Our target was a competence protein from Bacillus, or possibly one domain of it. The site was a mostly helical surface with a few loop residues, and the binder was a 126-residue nanobody. Every structure and binding effect here was computed, and none was measured.

The target sequence: MLVNAKEAVLEELFDQYIDQLHMSCTCSRCREDVLALALNAVKPQYVTDQSKLAYIKAELVDKQKNTSMLVTLAEAARKVNENPLCASNRRGRE

The starting nanobody: QVQLVESGGGLVQAGGSLRLSCAASGRIDSINNIGWYRQAPGKQRELVAAIDSNDGPDYGDFVKGRFTISRGNAKNTVYLQMNSLSVEDTAVYYCAAVAFLRDPYGNPTNKLEAYWGQGTQVTVSS

Computed backbone of the complex, before any changes:
Amino acid sequence: MLVNAKEAVLEELFDQYIDQLHMSCTCSRCREDVLALALNAVKPQYVTDQSKLAYIKAELVDKQKNTSMLVTLAEAARKVNENPLCASNRRGRE
Amino acid sequence: QVQLVESGGGLVQAGGSLRLSCAASGRIDSINNIGWYRQAPGKQRELVAAIDSNDGPDYGDFVKGRFTISRGNAKNTVYLQMNSLSVEDTAVYYCAAVAFLRDPYGNPTNKLEAYWGQGTQVTVSS
């Protein structure tokens, strides 16, 4: 299998911090838009097996090694919050 | 809001040293992390060095050993000591922080935001 380990790490960080990001909409489209912006702004890290993925997740979830990804995630959330592209204009509809 | 002010950039010969400083001010409850990023023309911004809330430094892969990040007397100030500079270190250096904010009455808001300085140019001549 071929996976980008940064995807799993950014998903975990986003889940950890979503309440503090104060987004006006957290629908699936807005969450995917945040992750897409953040993933395009970090260096990808592709691996081909699960043990390498687990090792990389352990390193990058360490606060010392995820600093740049948290900056990127917060910036992406702000951009989406300022200009949401989801079709829904109503919060909490889903 | 929060302002980040960088200083210490400039022109230096290869093999030389520079010390950058960054001070954060504004309605800050706490800083989650603060550090330095750089961007050369046509490249993405990349991590140089950062300190998180646990005081453990994180360095970009190729800059470790030559550069040292440290805290100033105030917790909202950091320095980057850059030694053994080469022409490949030429870039705009940005201070960036992720911080929890306070409202105008001094109460924590539990809001986390990223802030960037305007950048300081570092130019290394051969």
């Amino acid at each position: 299998m071929l996976v980008n380990a940064k995807e799993a790490v950014l998903e975990e960080l986003f889940d950890q911090y979503i309440d503090q990001l104060h987004m006006s909409c957290t629908c699936s489209r807005c969450r995917e838009d945040v992750l897409a912006l953040a993933l395009n702004a970090v260096k990808p890290q592709y691996v081909t097996d699960q043990s390498k993925l687990a090792y990389i997740k352990a390193e990058l979830v360490d606060k010392q090694k995820n600093t740049s990804m948290l900056v990127t995630l917060a910036e992406a959330a702000r951009k989406v919050n300022e200009n949401p592209l989801c079709a829904s204009n109503r919060r909490g509809r889903e | 809001q929060v302002q980040l002010v960088e200083s210490g950039g400039g022109l230096v010969q290869a093999g030389g040293s520079l010390r950058l400083s960054c001070a954060a001010s504004g309605r800050i409850d706490s800083i989650n992390n603060i550090g330095w990023y750089r961007q050369a023309p046509g490249k993405q911004r990349e991590l140089v060095a950062a300190i998180d809330s646990n005081d453990g430094p994180d360095y970009g892969d190729f800059v470790k050993g030559r550069f040292t990040i440290s805290r100033g007397n105030a917790k909202n100030t950091v320095y980057l000591q850059m030694n053994s500079l080469s022409v490949e270190d030429t870039a705009v250096y940005y201070c960036a922080a992720v911080a929890f904010l306070r409202d105008p009455y001094g109460n924590p808001t539990n809001k986390l935001e990223a802030y960037w300085g305007q950048g300081t140019q570092v130019t290394v001549s051969s």

Numbering runs sequentially along each chain, without an antibody scheme. The nanobody's CDR3 loop met the target's Tyr17, Gln20, His22, Leu70 and Val71, while CDR1 and CDR2 met its Thr67. Each round mutated the best design so far, the template, and only an improvement was carried forward.

## Round 1

We began with Ser53→Trp in CDR2 and Lys111→Thr in CDR3. The serine had no lasting target contact, while the lysine rested against the target's His22. According to the prediction, this variant bound far worse than the template. No reliable pose emerged. Threonine may have been too short to reach the histidine, though the bulky tryptophan could also have been responsible.

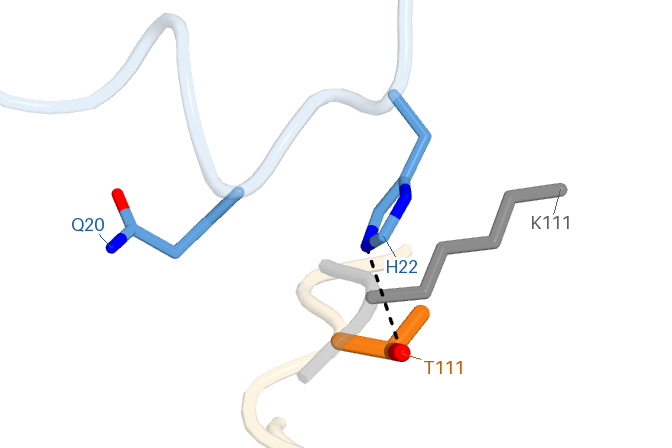
Lys111→Thr near Gln20 and His22, with the old side chain gray, the new one orange and target residues blue. Dashes in these pictures mark polar contacts in a single prediction; the text goes by what most predictions agree on, which may be fewer bonds.

## Round 2

Next came Asn32→Tyr in CDR1 and Leu112→Arg in CDR3. The asparagine only grazed the target's Tyr17 and Leu70. The leucine packed against its Tyr17 and Gln20, sharing a backbone-to-backbone hydrogen bond with the latter. Predicted binding deteriorated sharply, and the nanobody could not be placed with confidence. A charge plausibly suited leucine's niche poorly, but neither mutation was tested alone.

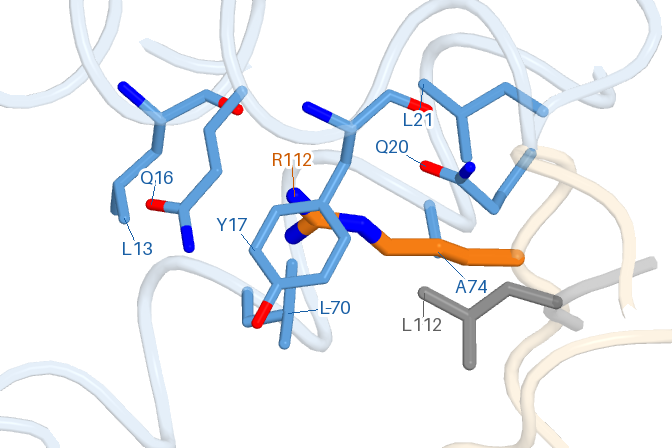
Leu112→Arg, overlaid on the template's pose, among target Leu13, Gln16, Tyr17, Gln20, Leu21, Leu70 and Ala74.

## Round 3

Asn110→Thr and Leu112→Ser both lay in CDR3, where the asparagine made a backbone hydrogen bond to the target's His22 and the leucine met Tyr17 and Gln20. The computed verdict was strongly destabilizing for binding, with no dependable pose. Small, polar serine may have given up the leucine's packing.

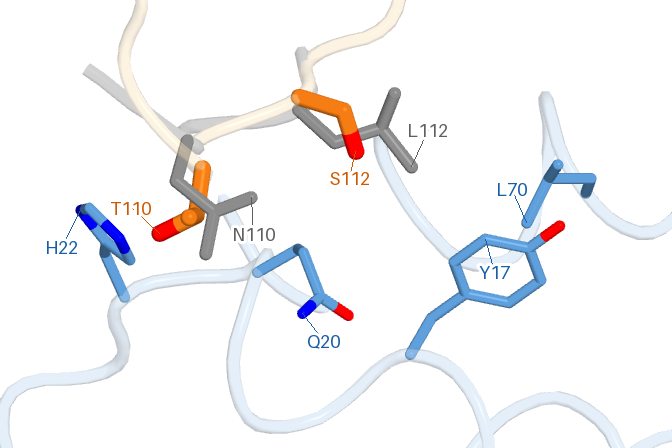
Leu112→Ser and Asn110→Thr, overlaid on the template's pose, with target Tyr17, Gln20, His22 and Leu70.

## Round 4

Asn32→Ile changed the CDR1 residue brushing the target's Tyr17 and Leu70, and Lys111→Ile changed the CDR3 partner of its His22. Applied to this binder, the pair was predicted to be highly detrimental. The new contacts were unresolved, but stiff, branched isoleucine may have been a poor substitute for flexible lysine.

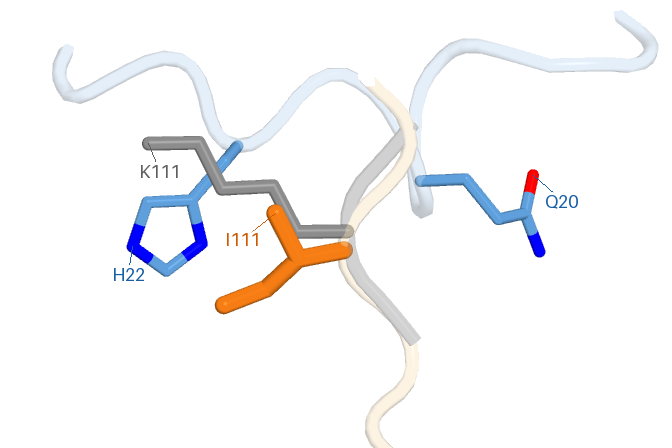
Lys111→Ile beside target Gln20 and His22.

## Round 5

Lys111→Ile returned, again beside the target's His22, now with Arg102→Pro at a CDR3 position lacking steady contact. The variant was predicted to bind far worse than the template and found no convincing pose. The shared isoleucine was a natural suspect, although proline could have distorted the loop.

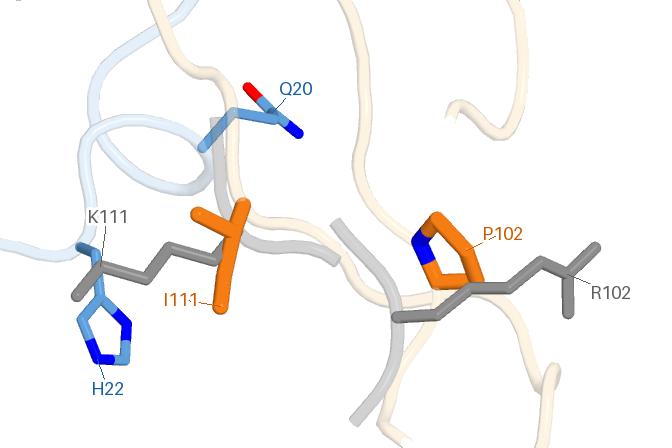
Lys111→Ile and Arg102→Pro with target Gln20 and His22.

## Round 6

Asn110→Tyr came alone, at the CDR3 position with a backbone hydrogen bond to the target's His22. Modelled binding fell steeply versus the template, leaving no trustworthy pose. Even a backbone bond depends on loop shape, which a large aromatic ring may have disturbed.

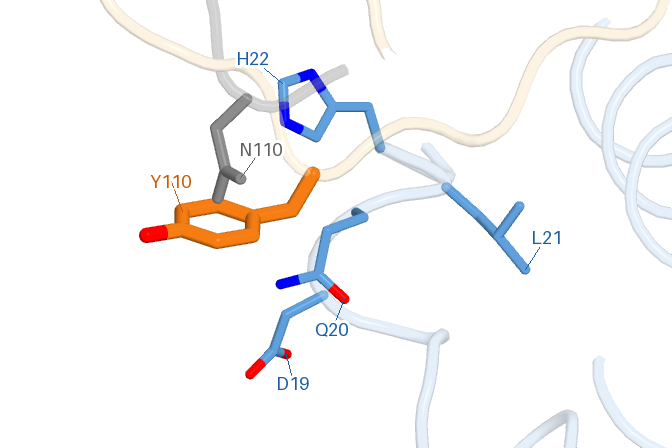
Asn110→Tyr, overlaid on the template's pose, near target Asp19, Gln20, Leu21 and His22.

## Round 7

Asn110→Pro and Lys111→Phe replaced both CDR3 residues touching the target's His22. The predicted verdict was severely destabilizing for binding, and no clear arrangement appeared. Proline restricts the backbone and lacks an amide hydrogen, so it may have reshaped this stretch, but its effect could not be separated from the phenylalanine's.

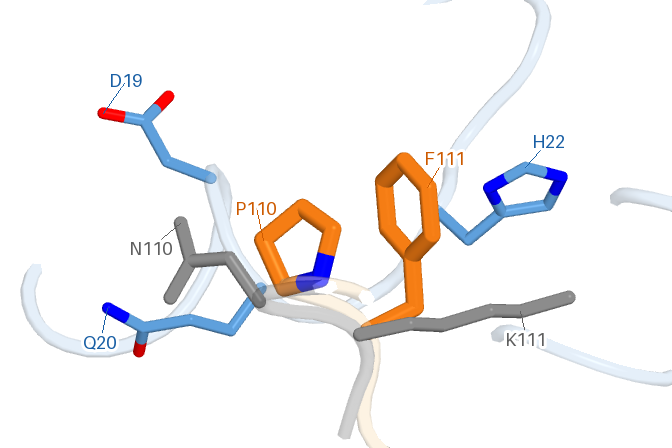
Lys111→Phe and Asn110→Pro near target Asp19, Gln20 and His22.

## Round 8

In CDR1, Asn33→Leu replaced a residue lying against the target's Thr67. This mutation was predicted to be detrimental to binding, though less drastically than the preceding ones. Its pose was uncertain. Because the two side chains are similar in size, the amide's polarity or flat shape probably mattered.

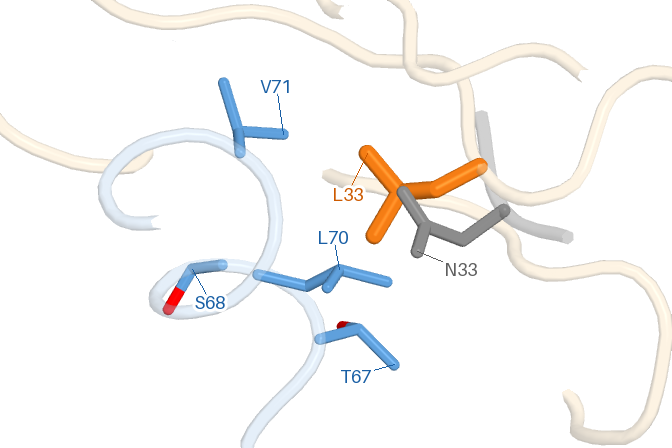
Asn33→Leu with target Thr67, Ser68, Leu70 and Val71.

## Round 9

Leu112→Gln changed only the CDR3 residue nestled against the target's Tyr17 and Gln20. According to the prediction, it bound far worse than the template, without a reliable pose. This isolated the position and, together with the arginine and serine variants, suggested that it needed a nonpolar side chain.

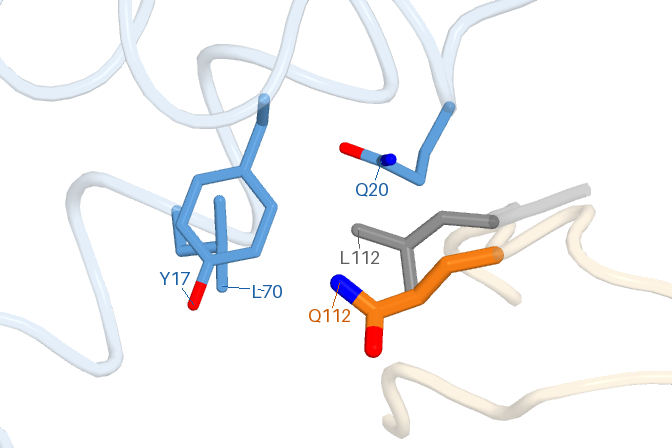
Leu112→Gln, overlaid on the template's pose, with target Tyr17, Gln20 and Leu70.

## Round 10

We turned to CDR2 with Ala50→Val and Asp52→Ile. The alanine sat against the target's Thr67, and the aspartate skimmed its Gln64 and Thr67. Computed binding deteriorated greatly, and the complex was left undefined. Two branched side chains may have crowded the threonine.

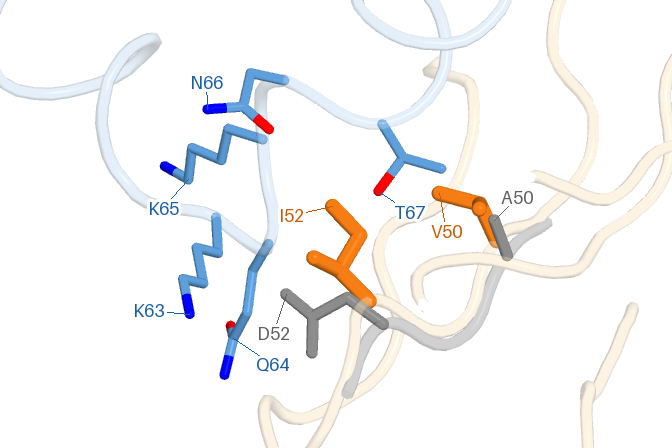
Asp52→Ile and Ala50→Val, overlaid on the template's pose, along target Lys63 through Thr67.

## Round 11

Phe100→Tyr added a hydroxyl to the CDR3 ring leaning on the target's Gln20. The predicted verdict was stabilizing for binding, and this variant became the template. Tyrosine kept the same packing partner. A more polar ring might suit a neighboring glutamine, but no new contact explained the gain.

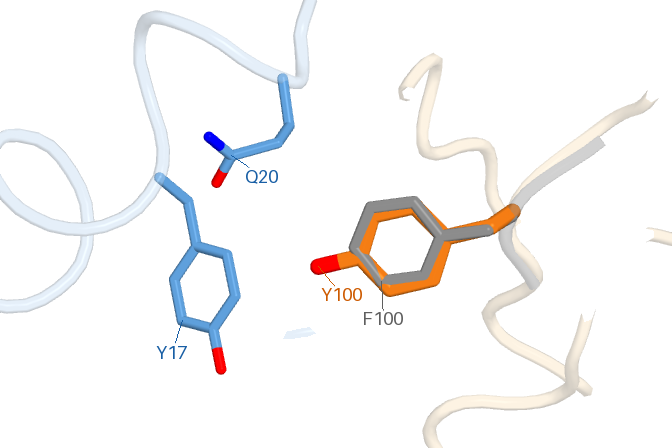
Phe100→Tyr beside target Tyr17 and Gln20.

## Round 12

Within CDR3, Val98→Ile enlarged a residue touching the target's Leu70 and Val71, while Lys111→Tyr replaced the one against its His22. Applied to the new template, the pair was predicted to be very harmful to binding. No credible pose remained. The extra carbon may have overfilled a snug fit, or losing the lysine may have been enough.

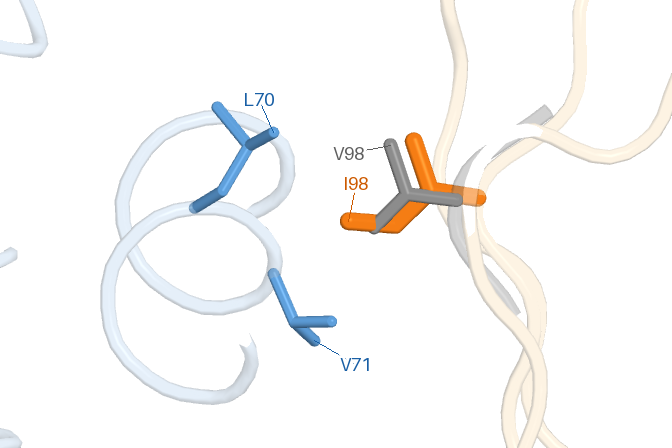
Val98→Ile with target Leu70 and Val71.

## Round 13

Asn54→Ser and Pro57→Ile both fell in CDR2. The asparagine hydrogen-bonded to the target's Gln64, and the proline had no persistent contact. According to the prediction, this variant bound better than the template, so both mutations were kept. Serine merely brushed Gln64 and isoleucine made no steady contact, but the binder's Asp52 now packed against that glutamine. The loop may have settled differently, though neither mutation could claim the credit alone.

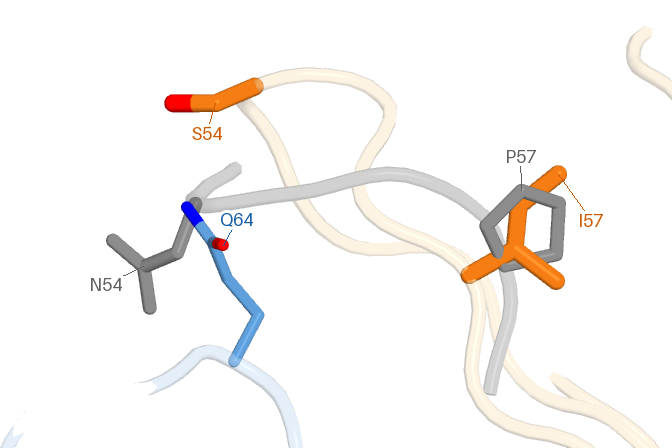
Asn54→Ser and Pro57→Ile near target Gln64, with the old binder overlaid on the new pose.

## Round 14

In CDR1, Asn32→Pro altered the light touch on the target's Tyr17 and Leu70, and Asn33→Ser shortened the residue against its Thr67. Predicted binding dropped far below the template's. Serine still met Thr67, but proline had no stable contact and the nanobody shifted on the target. A changed loop shape was one plausible cause.

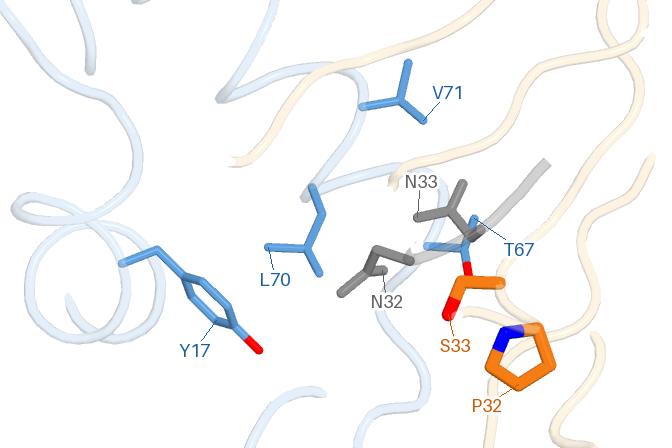
Asn33→Ser and Asn32→Pro with target Tyr17, Thr67, Leu70 and Val71.

## Round 15

Asn33→Trp placed an aromatic side chain at the same CDR1 contact with the target's Thr67. The computed verdict was strongly destabilizing for binding, and no dependable pose emerged. Tryptophan was probably too large, and the leucine and serine variants also hinted that asparagine's particular size and polarity fitted here.

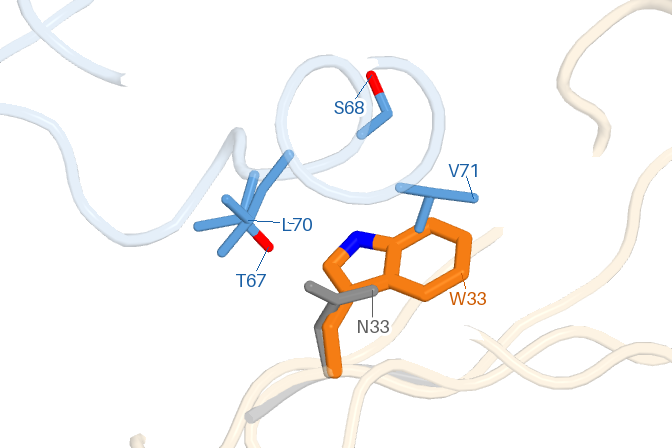
Asn33→Trp with target Thr67, Ser68, Leu70 and Val71.

## Round 16

Gly56→Asn in CDR2 came with Leu112→Ile in CDR3. The glycine grazed the target's Gln64. In this template, the leucine packed against the target's Tyr17, Gln20 and Leu70, with its backbone bond to Gln20. The pair was predicted to be beneficial for binding, and both were carried forward.

Asparagine still only grazed Gln64. Isoleucine kept Tyr17, Gln20 and the backbone bond, but traded Leu70 for the target's Leu21. Elsewhere, the binder's Ala114 gained contact with target Val71, and its Asp52 stopped packing against Gln64. A differently shaped nonpolar side chain may have seated CDR3 better, although the two mutations were never separated.

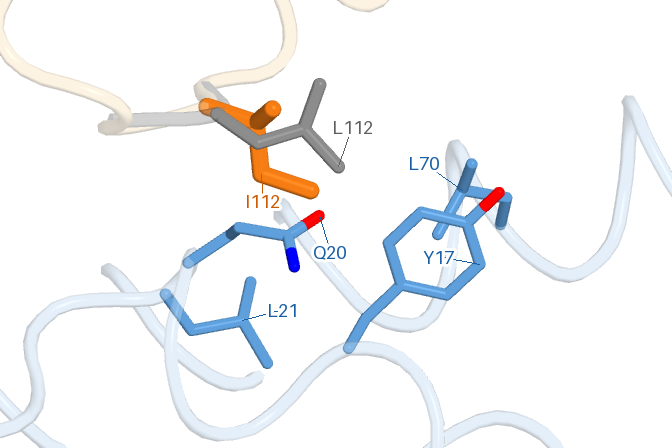
Leu112→Ile among target Tyr17, Gln20, Leu21 and Leu70.

## The best design and its lessons

The best design carried Asn54→Ser, Gly56→Asn, Pro57→Ile, Phe100→Tyr and Leu112→Ile. It was predicted to bind far better than the start, with moderate confidence in the modelled interface.

Its sequence: QVQLVESGGGLVQAGGSLRLSCAASGRIDSINNIGWYRQAPGKQRELVAAIDSSDNIDYGDFVKGRFTISRGNAKNTVYLQMNSLSVEDTAVYYCAAVAYLRDPYGNPTNKIEAYWGQGTQVTVSS

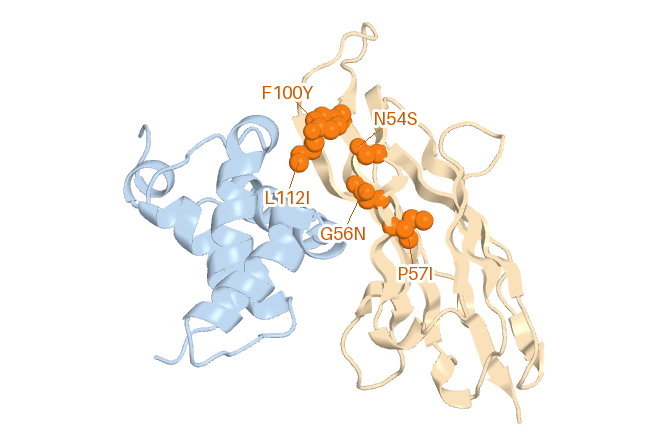
The whole final complex, with the target pale blue, the binder pale orange and the mutated side chains as orange spheres.

So what did this target want? In CDR3, the predictions favored a branched, nonpolar residue at 112 against the target's Tyr17, Gln20 and Leu21, and tyrosine at 100 against its Gln20. They also favored keeping Asn110 and Lys111 beside the target's His22, although the lysine was never mutated alone.

The binder's Val98, Ala114 and framework Trp116 gave the target's Val71 a nonpolar cover, with the tryptophan also hydrogen-bonding to target Glu75. The binder's Asn33, Ala50 and Asp58 surrounded target Thr67, its Tyr37 met target Ser68, and its Asn32 hydrogen-bonded to target Tyr17.

The predictions left room for change at binder positions 54, 56 and 57. They argued against polar or charged side chains at 112, bulky rings at 33 or 110 and, more tentatively, against losing Lys111 or enlarging Ala50 or Val98.